The starting design is a nanobody that sits across a helix of its target, a RidA family protein from Pseudonocardiaceae, and reaches the loop just beyond.

The nanobody's sequence: QVQLQESGGGLVQAGGSLRLSCAASGRTSRINVMAWFRQTPGKEREFVAAILWKNGQALYADSVKGRLTISRGNAKNTVSLQMNVLKPDDTAVYYCAAYISEGGLTTKYWGQGTQVTVSS

The target's sequence: MAIVSAHSFGFEAEKTYGYSQSYRVGDTVHVSGQLAWDADGNFVEGTFADQVERTFANIDRVLAHYGAGREQIVQDFTVVVDLPTWFGEFSALHVAYYGDHRPASTICGVVALAFPGQLVEINAVLALGA

Here is the predicted structure of the unmutated complex.
């Protein structure tokens, strides 16, 4: 029988909006969209680069919970407000984050995200036994 | 453990050109991105251009596309920024950055910056 477990950071928003930070099914982990929040779940305003780097740091926090590395991210999905403006910078930061690892990736432009001033959000899928 | 040294800044009239260079030294074997940023007083640093080290692909901010060109320099671990048709709004301190991936961590290094001043 497959392992099934939910993971929480303990944020008030998780209860308010009814979600987990990640959800494990067997050796697959579905990581909820991460964004530029601090350890307490407060959105941190900043430049596009600041938000992307903090978003990736929050993905690393989920990886640490599972004892996983970035090479176990098999898929990511990125949404960006005003993608034409930020595509070049995001692409550079994405390569910087993964190094030689190349996950299956999607990037889309969106009209708005949940917090005023939020520019980016990234979800991911991990493969733990692979 | 990585040092970045920019050069090539200076004063130029609007419509003119400059070529910036940045050399990386130290533990450079894991560089995966090199980039240029710029900053005017009282504002945050803004992205200008990057080059992906493995495949040489260049990426640009929309505001500079078509006027600035990033490329690898002739010397090892060097990048250049060719800046054409310069405008007073391009006046800034230009910083080189390198992203190094090692042991599952990404570290960003900055140079000290080189001043570019475009007069009208």
């Amino acid at each position: 029988m497959a392992i099934v477990s939910a993971h929480s950071f303990g944020f008030e928003a998780e209860k308010t909006y009814g979600y987990s930070q990640s959800y494990r099914v067997g050796d697959t982990v579905h990581v909820s969209g991460q964004l530029a929040w601090d350890a307490d779940g407060n959105f941190v305003e900043g430049t596009f680069a600041d938000q992307v780097e903090r978003t990736f740091a929050n993905i690393d926090r989920v990886l640490a919970h599972y004892g996983a590395g970035r090479e176990q991210i098999v898929q990511d999905f990125t949404v960006v407000v005003d993608l034409p403006t930020w595509f070049g910078e995001f692409s550079a930061l994405h390569v910087a984050y993964y190094g030689d690892h190349r996950p299956a990736s999607t990037i889309c432009g969106v009209v708005a995200l949940a917090f005023p001033g939020q520019l980016v959000e990234i979800n991911a899928v991990l493969a733990l036994g692979a | 453990q990585v040092q970045l040294q920019e050069s090539g800044g200076g004063l130029v009239q609007a419509g003119g050109s400059l070529r910036l260079s940045c050399a990386a030294s130290g533990r450079t074997s894991r560089i995966n991105v090199m980039a240029w940023f710029r900053q005017t007083p009282g504002k945050e640093r803004e992205f200008v251009a990057a080059i992906l080290w493995k495949n040489g692909q260049a990426l640009y901010a929309d505001s500079v596309k078509g006027r600035l060109t990033i490329s690898r320099g002739n010397a090892k671990n060097t990048v250049s920024l060719q800046m054409n048709v310069l405008k007073p709004d391009d006046t800034a301190v230009y910083y080189c950055a390198a992203y190094i991936s090692e042991g599952g961590l990404t570290t960003k290094y900055w140079g000290q910056g080189t001043q570019v001043t475009v007069s009208s």

Every structure and outcome here is a computed prediction, untested by experiment. Residues are numbered sequentially along each chain, not by an antibody scheme.

Along the helix, the binder's Phe47, Leu59, Leu52, Val33 and Tyr99 cover the target from Gly88 to Ala96. Near its end, the binder's Asn32, Ser101 and Thr106 hydrogen-bond to target backbone. At the edges, CDR3 meets the target's Arg70, while the binder's Lys54 and Lys108 pair with the target's Asp100 and Glu53.

We begin in CDR2 with p.Ala50Ile and p.Leu52Phe. Ala50 grazes the target's Ala92, and Leu52 rests against its Val95. This mutant scores below the starting design, which remains the current lead. It cannot be placed reliably on the target, so crowding by the larger side chains is only a guess.

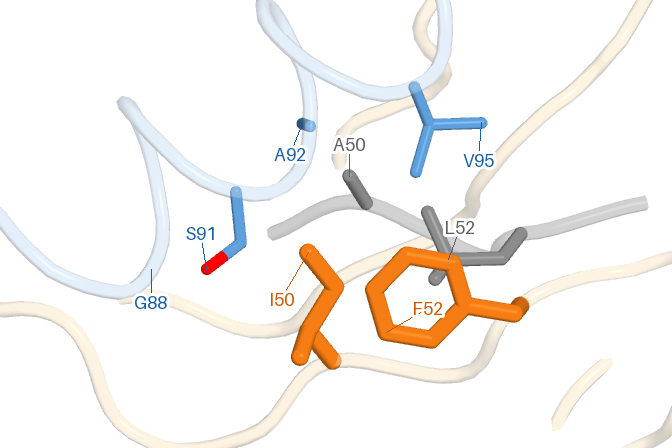
The binder's p.Ala50Ile and p.Leu52Phe, old side chains gray and new ones orange, with target Gly88, Ser91, Ala92 and Val95 in blue. Here and below, any dashes link polar atoms that lie close in one sampled model; the text follows the consensus of the predictions, so the two can differ.

Next come p.Arg30Lys and p.Leu52Asn. Arg30, in CDR1, has no steady partner on the target, while Leu52 touches target Val95. Computed binding goes down, and the pose is uncertain. A polar amide is plausibly a poor replacement for leucine against a valine.

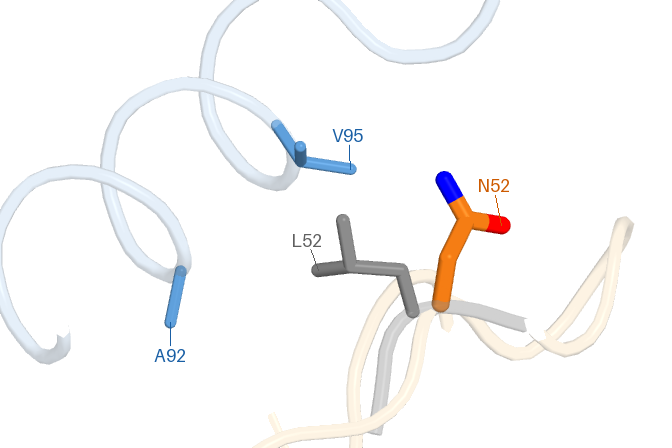
The binder's p.Leu52Asn beside target Ala92 and Val95.

Now take p.Asn32Trp with p.Leu59Thr. Asn32, in CDR1, hydrogen-bonds to the backbone of target Val95 and Ala96; Leu59, in CDR2, lies over target Gly88, Ser91 and Ala92. The pair is predicted to impair binding, and no dependable pose emerges. Tryptophan may not fit where the small amide does, and threonine offers less nonpolar surface.

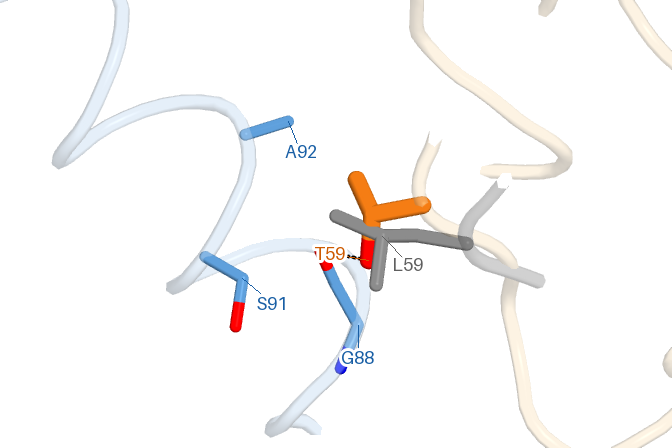
The binder's p.Leu59Thr with target Gly88, Ser91 and Ala92.

Another mutant combines p.Arg30Lys, at the position without a steady contact, and p.Leu52Phe, opposite target Val95. It scores below the current lead, with no clear placement. Phenylalanine has now fared poorly with different companions, which suggests that the ring is too bulky here.

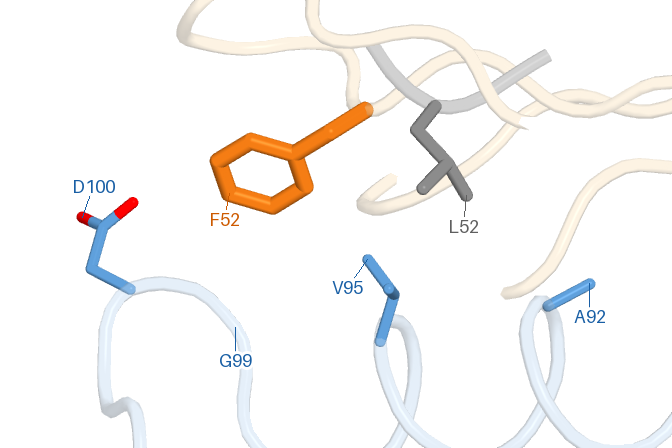
The binder's p.Leu52Phe near target Ala92, Val95, Gly99 and Asp100.

With p.Asn32Tyr and p.Ser101Phe, we change a CDR1 residue and a CDR3 residue that both hydrogen-bond to the backbone of target Ala96. Computed binding goes down. There is no trustworthy pose to inspect, but trading small polar groups for rings may sacrifice those bonds.

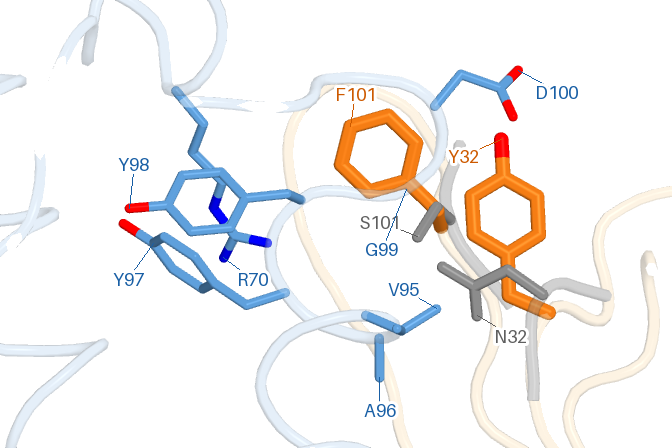
The binder's p.Asn32Tyr and p.Ser101Phe, with target Arg70 and Val95 through Asp100.

Consider p.Arg30Lys with p.Ser101His. Arg30 holds nothing steadily, and Ser101 bonds to the backbone of target Ala96. This mutant scores above the starting design and becomes the current lead, carrying both substitutions forward. Lys30 still has no steady partner. His101 keeps the Ala96 bond, adds one to the backbone of target Tyr97, and lies against target Tyr98 and Gly99. A ring that can both pack and hydrogen-bond seems to suit this helix end, though histidine is never tested alone.

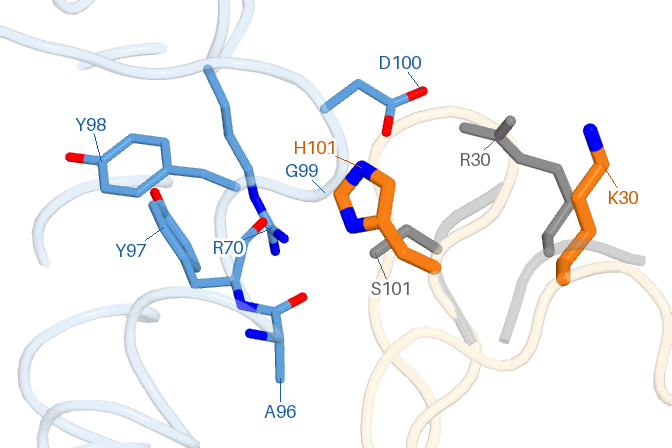
The binder's p.Ser101His and p.Arg30Lys, with target Arg70 and Ala96 through Asp100.

On that background come p.Asn32Asp and p.Gly104Ile. Asn32 here bonds to the backbone of target Val95, and Gly104, in CDR3, bonds through its own backbone to target Arg70. Computed binding goes down sharply, leaving the pose unresolved. Aspartate cannot donate a side-chain hydrogen bond to a carbonyl, and isoleucine may strain the loop; either could be responsible.

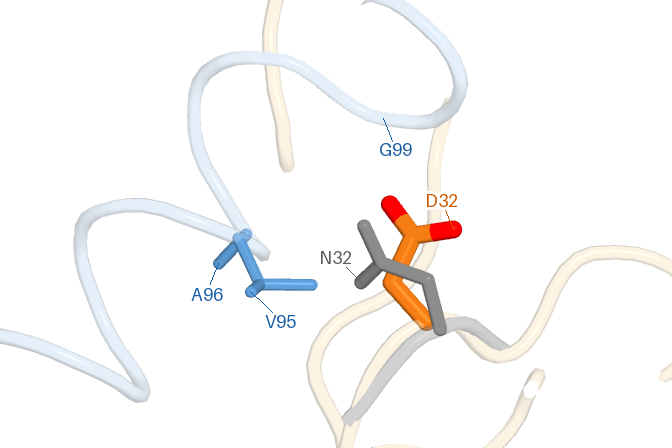
The binder's p.Asn32Asp, overlaid on the earlier design's pose, with target Val95, Ala96 and Gly99.

Next are p.Val33Gln and p.Tyr99Arg. Val33, in CDR1, sits against target Val95 and Ala96, and Tyr99, in CDR3, against target Leu93 and Ala96. The mutant scores below the current lead. Gln33 touches target Ala92 and bonds to its backbone, while Arg99 keeps Ala96 and forms a salt bridge with target Glu53. Elsewhere, the binder's Asn32 gains packing against Val95, but its His101 loses the Ala96 bond. The new polar contacts apparently fail to repay the nonpolar ones given up.

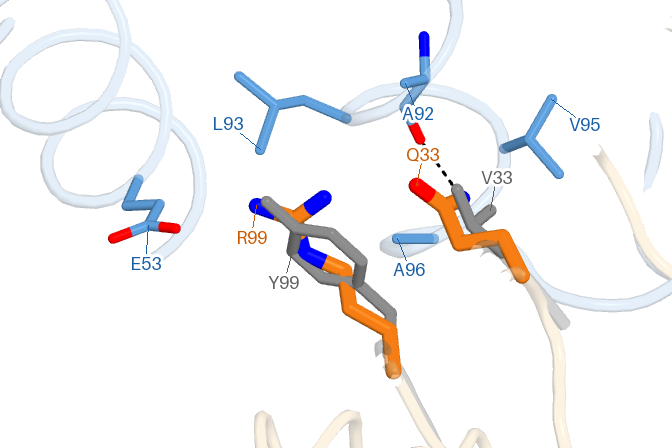
The binder's p.Val33Gln and p.Tyr99Arg among target Glu53, Ala92, Leu93, Val95 and Ala96.

Then we have p.Lys54Ser and p.Tyr99Ile. Lys54, in CDR2, forms the salt bridge to target Asp100, and Tyr99 covers target Leu93 and Ala96. Together they are predicted to impair binding severely. No reliable pose results, but losing both a charge pair and a broad ring is a reasonable explanation.

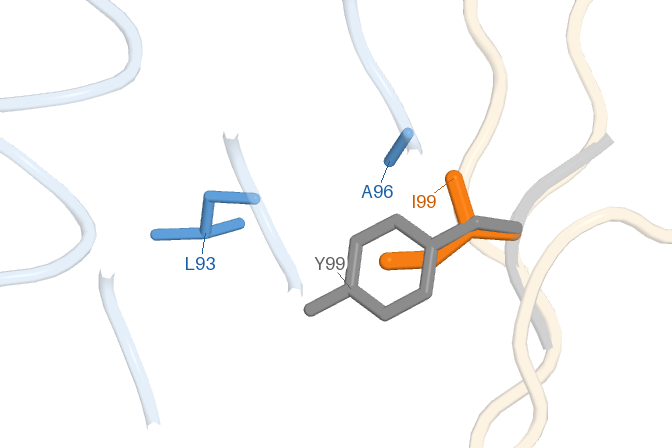
The binder's p.Tyr99Ile, overlaid on the earlier design's pose, with target Leu93 and Ala96.

Within CDR3, p.Gly104Met and p.Thr106Ser alter residues that bond to target Arg70. Thr106 also leans on target Ala96 and bonds to its backbone. The mutant scores far below the current lead, and its placement is unclear. Serine keeps the hydroxyl, so the cost may lie in the missing methyl group, the loss of glycine's flexibility, or both.

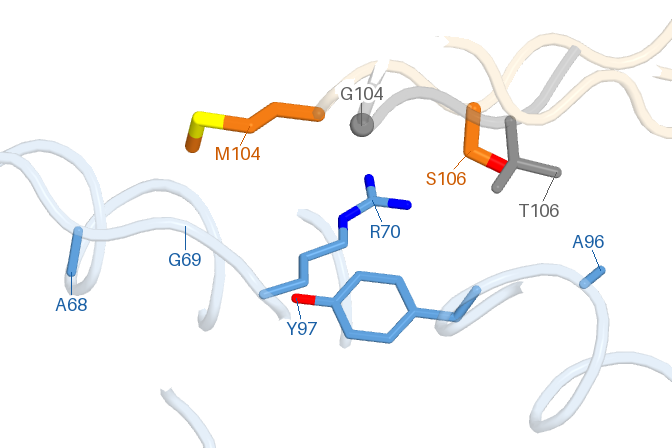
The binder's p.Gly104Met and p.Thr106Ser near target Arg70, Ala96 and Tyr97.

The substitutions p.Asn32Ser and p.Thr106Asn exchange one polar residue for another at each site. Asn32 bonds to target Val95, and Thr106 to target Arg70 and Ala96. Computed binding goes down steeply, without a convincing pose. Polarity alone seems insufficient; these bonds probably depend on exact reach and shape.

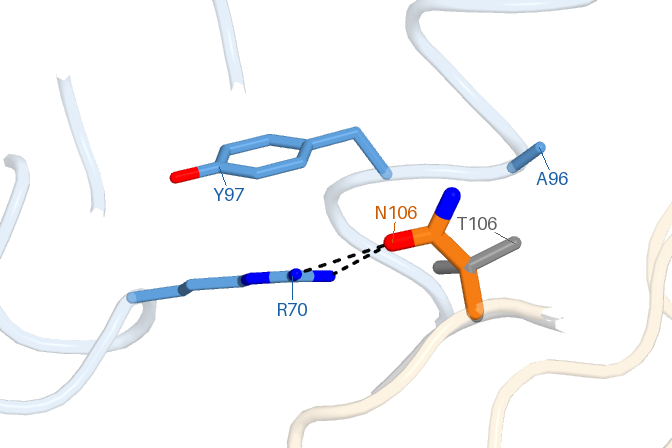
The binder's p.Thr106Asn beside target Arg70, Ala96 and Tyr97.

Now look at p.Tyr99Trp and p.Leu105Arg, both in CDR3. Tyr99 lies on target Leu93 and Ala96, while Leu105 only brushes target Arg70. The pair is predicted to improve binding, and both substitutions enter the current lead. Trp99 has the same partners as the tyrosine, and Arg105 still only brushes Arg70. The larger ring may cover the nonpolar patch more fully, but the contacts do not reveal which change helps.

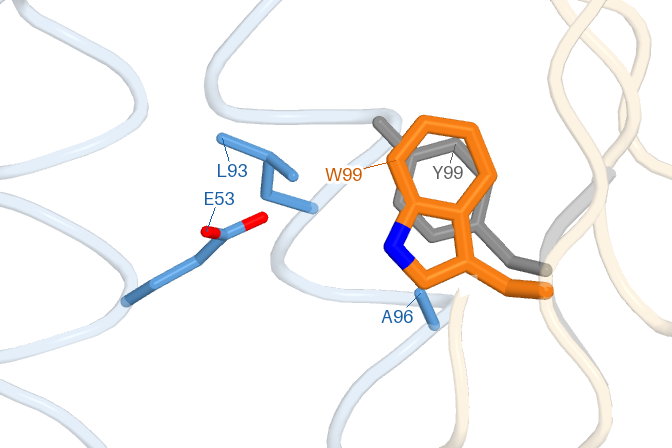
The binder's p.Tyr99Trp with target Glu53, Leu93 and Ala96.

Back in CDR2, we have p.Leu52Ile and p.Ala58Gly. Leu52 touches target Val95, and Ala58 has no lasting target contact. Computed binding goes up, making this mutant the current lead. Ile52 still meets Val95, and Gly58 gains no partner, so the contacts leave the gain unexplained. A subtly different fit or a freer backbone could contribute.

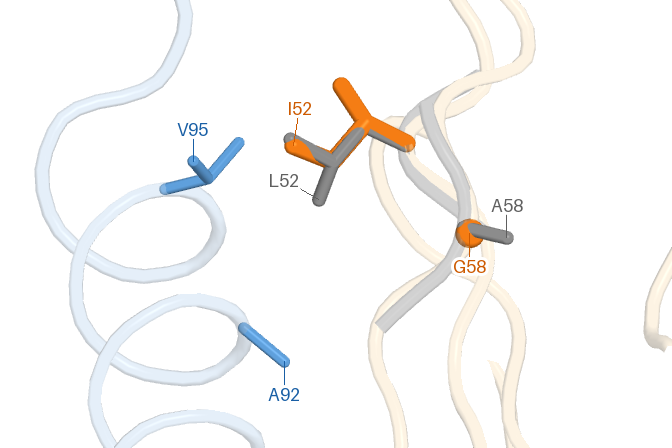
The binder's p.Leu52Ile and p.Ala58Gly, with target Ala92 and Val95.

The next mutant carries p.His101Ile and p.Gly104Ser. His101 engages the target from Ala96 to Gly99, and the Gly104 backbone bonds to target Arg70. It scores below the current lead. Ser104 preserves the Arg70 bond, but Ile101 merely skims the stretch that histidine holds. The binder's framework Glu44 also comes close to the like-charged target Asp50. Losing histidine's hydrogen bonds is a likely cause, though not an isolated one.

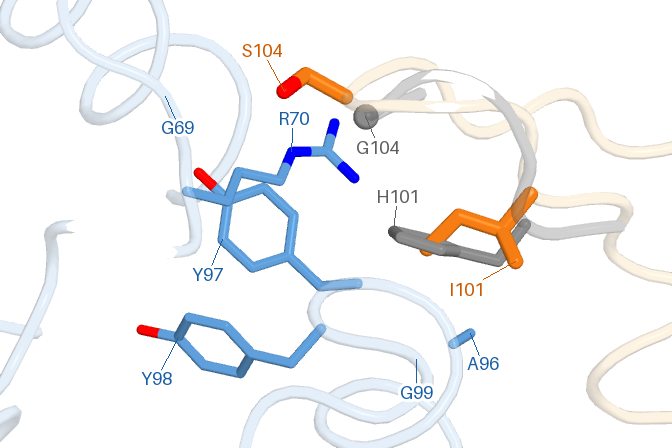
The binder's p.His101Ile and p.Gly104Ser, with target Arg70 and Ala96 through Gly99.

Take p.Leu59Tyr with p.Gly104Thr. Leu59 covers target Gly88, Ser91 and Ala92, and Gly104 bonds to target Arg70. Computed binding goes down a long way. Both new residues keep those contacts, yet the binder's Thr106 loses its packing against target Ala96. A branched residue may shift CDR3, or tyrosine may sit awkwardly on the helix, but the contacts hardly explain so large a drop.

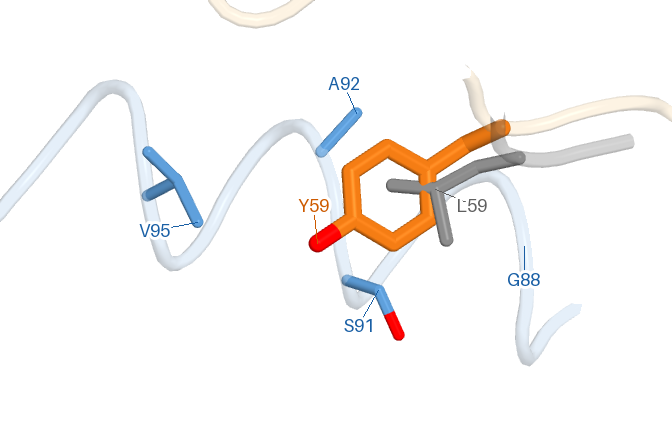
The binder's p.Leu59Tyr over target Gly88, Ser91, Ala92 and Val95.

With p.Val33Ile and p.Leu59Phe, both side chains grow and stay nonpolar. Val33 meets target Val95 and Ala96, and Leu59 meets target Gly88, Ser91 and Ala92. This mutant scores far below the current lead and has no reliable pose. Perhaps the binder lies too close to the helix at these spots to accept extra bulk.

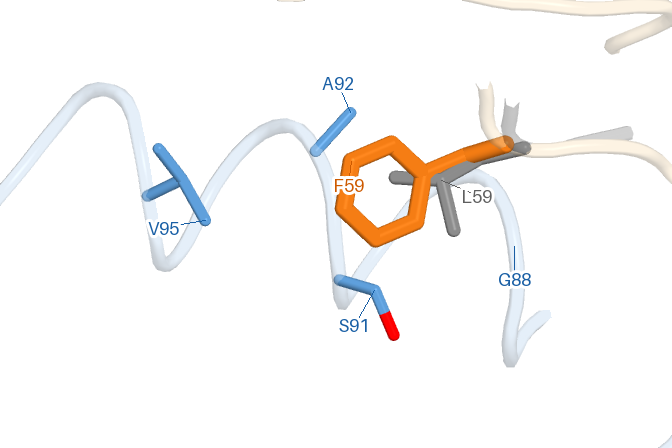
The binder's p.Leu59Phe over target Gly88, Ser91, Ala92 and Val95.

Next, p.Ile52Leu restores the original residue opposite target Val95, while p.Thr106Tyr replaces the threonine bonded to target Arg70 and Ala96. The combination is predicted to impair binding greatly. Leu52 still touches Val95. Tyr106 rests on target Ala96 and Tyr97 but makes none of threonine's hydrogen bonds, probably because its hydroxyl sits much farther out. That loss is the likelier cause, although the reversion may contribute.

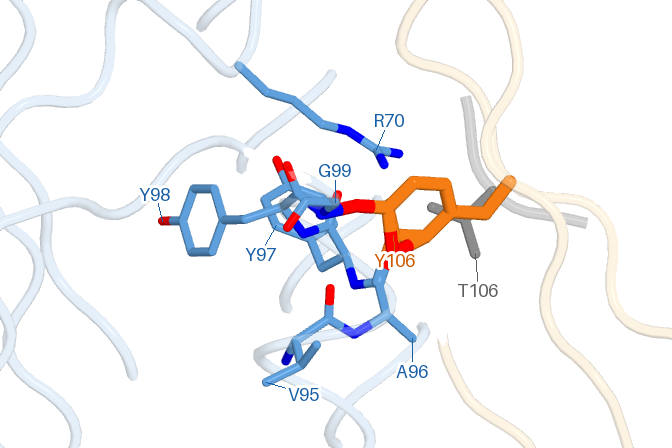
The binder's p.Thr106Tyr with target Arg70 and Val95 through Gly99.

Now consider p.Asn32Thr and p.Lys54Asn. In the current lead, Asn32 bonds to the backbone of target Val95 and Ala96, and Lys54 pairs with target Asp100. Computed binding goes down. Thr32 only grazes target Val95, Ala96 and Gly99, Asn54 just reaches target Arg102, and the binder's His101 loses its Ala96 bond. Threonine is probably too short for asparagine's bonds, and a neutral amide cannot replace the salt bridge.

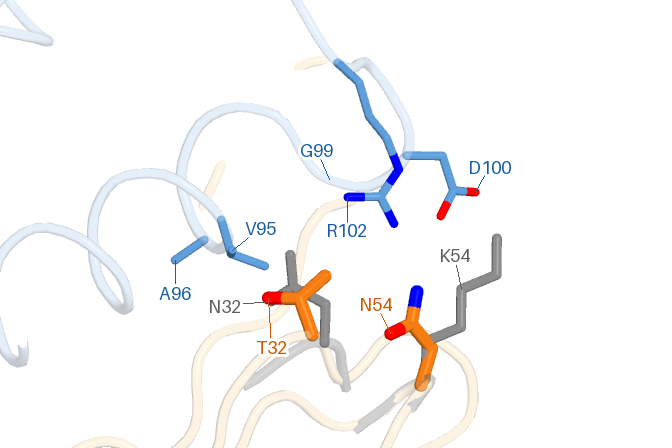
The binder's p.Asn32Thr and p.Lys54Asn, with target Val95, Ala96, Gly99, Asp100 and Arg102.

The best design overall therefore carries p.Arg30Lys, p.Leu52Ile, p.Ala58Gly, p.Tyr99Trp, p.Ser101His and p.Leu105Arg. It scores far above the starting design, and its interface is predicted with moderate confidence.

Its sequence: QVQLQESGGGLVQAGGSLRLSCAASGRTSKINVMAWFRQTPGKEREFVAAIIWKNGQGLYADSVKGRLTISRGNAKNTVSLQMNVLKPDDTAVYYCAAWIHEGGRTTKYWGQGTQVTVSS

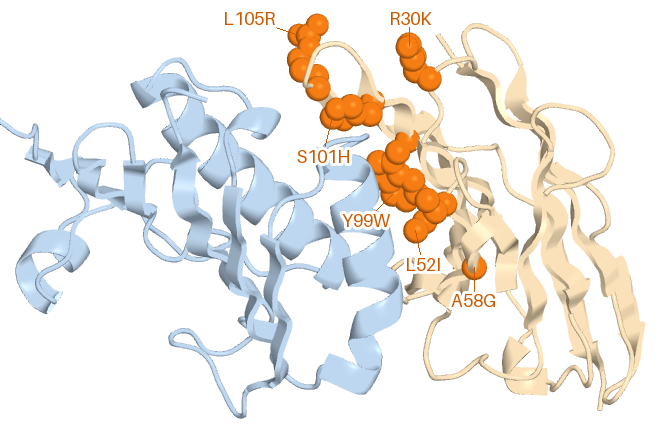
The whole final complex, with the target pale blue, the binder pale orange and the side chains that differ from the start as orange spheres.

So what does this target want from a binder? The substitutions come in pairs, so preferences at single positions are inferences. Along the target helix, the predictions favor closely fitted nonpolar side chains: the binder's Val33 and Ile52 against Val95, its Leu59 over Gly88, Ser91 and Ala92, and a broad ring, Trp99, on Leu93 and Ala96.

Where the helix ends, they favor side chains that can hydrogen-bond to target backbone, namely the binder's Asn32, His101 and Thr106, with Thr106 and the Gly104 backbone also holding target Arg70. At the rim, the best design keeps Lys54 opposite target Asp100. It also keeps Lys108 opposite target Glu53 and the framework contacts of Glu44 and Phe47, although these residues are never varied.

The predictions disfavor mutants with aromatic rings at binder positions 32, 52, 59 or 106, polar replacements on the nonpolar face, or purely hydrophobic residues at 101. They also disfavor every mutant tried that gives up the binder's Asn32, Lys54, Gly104 or Thr106, even when the replacement looks conservative.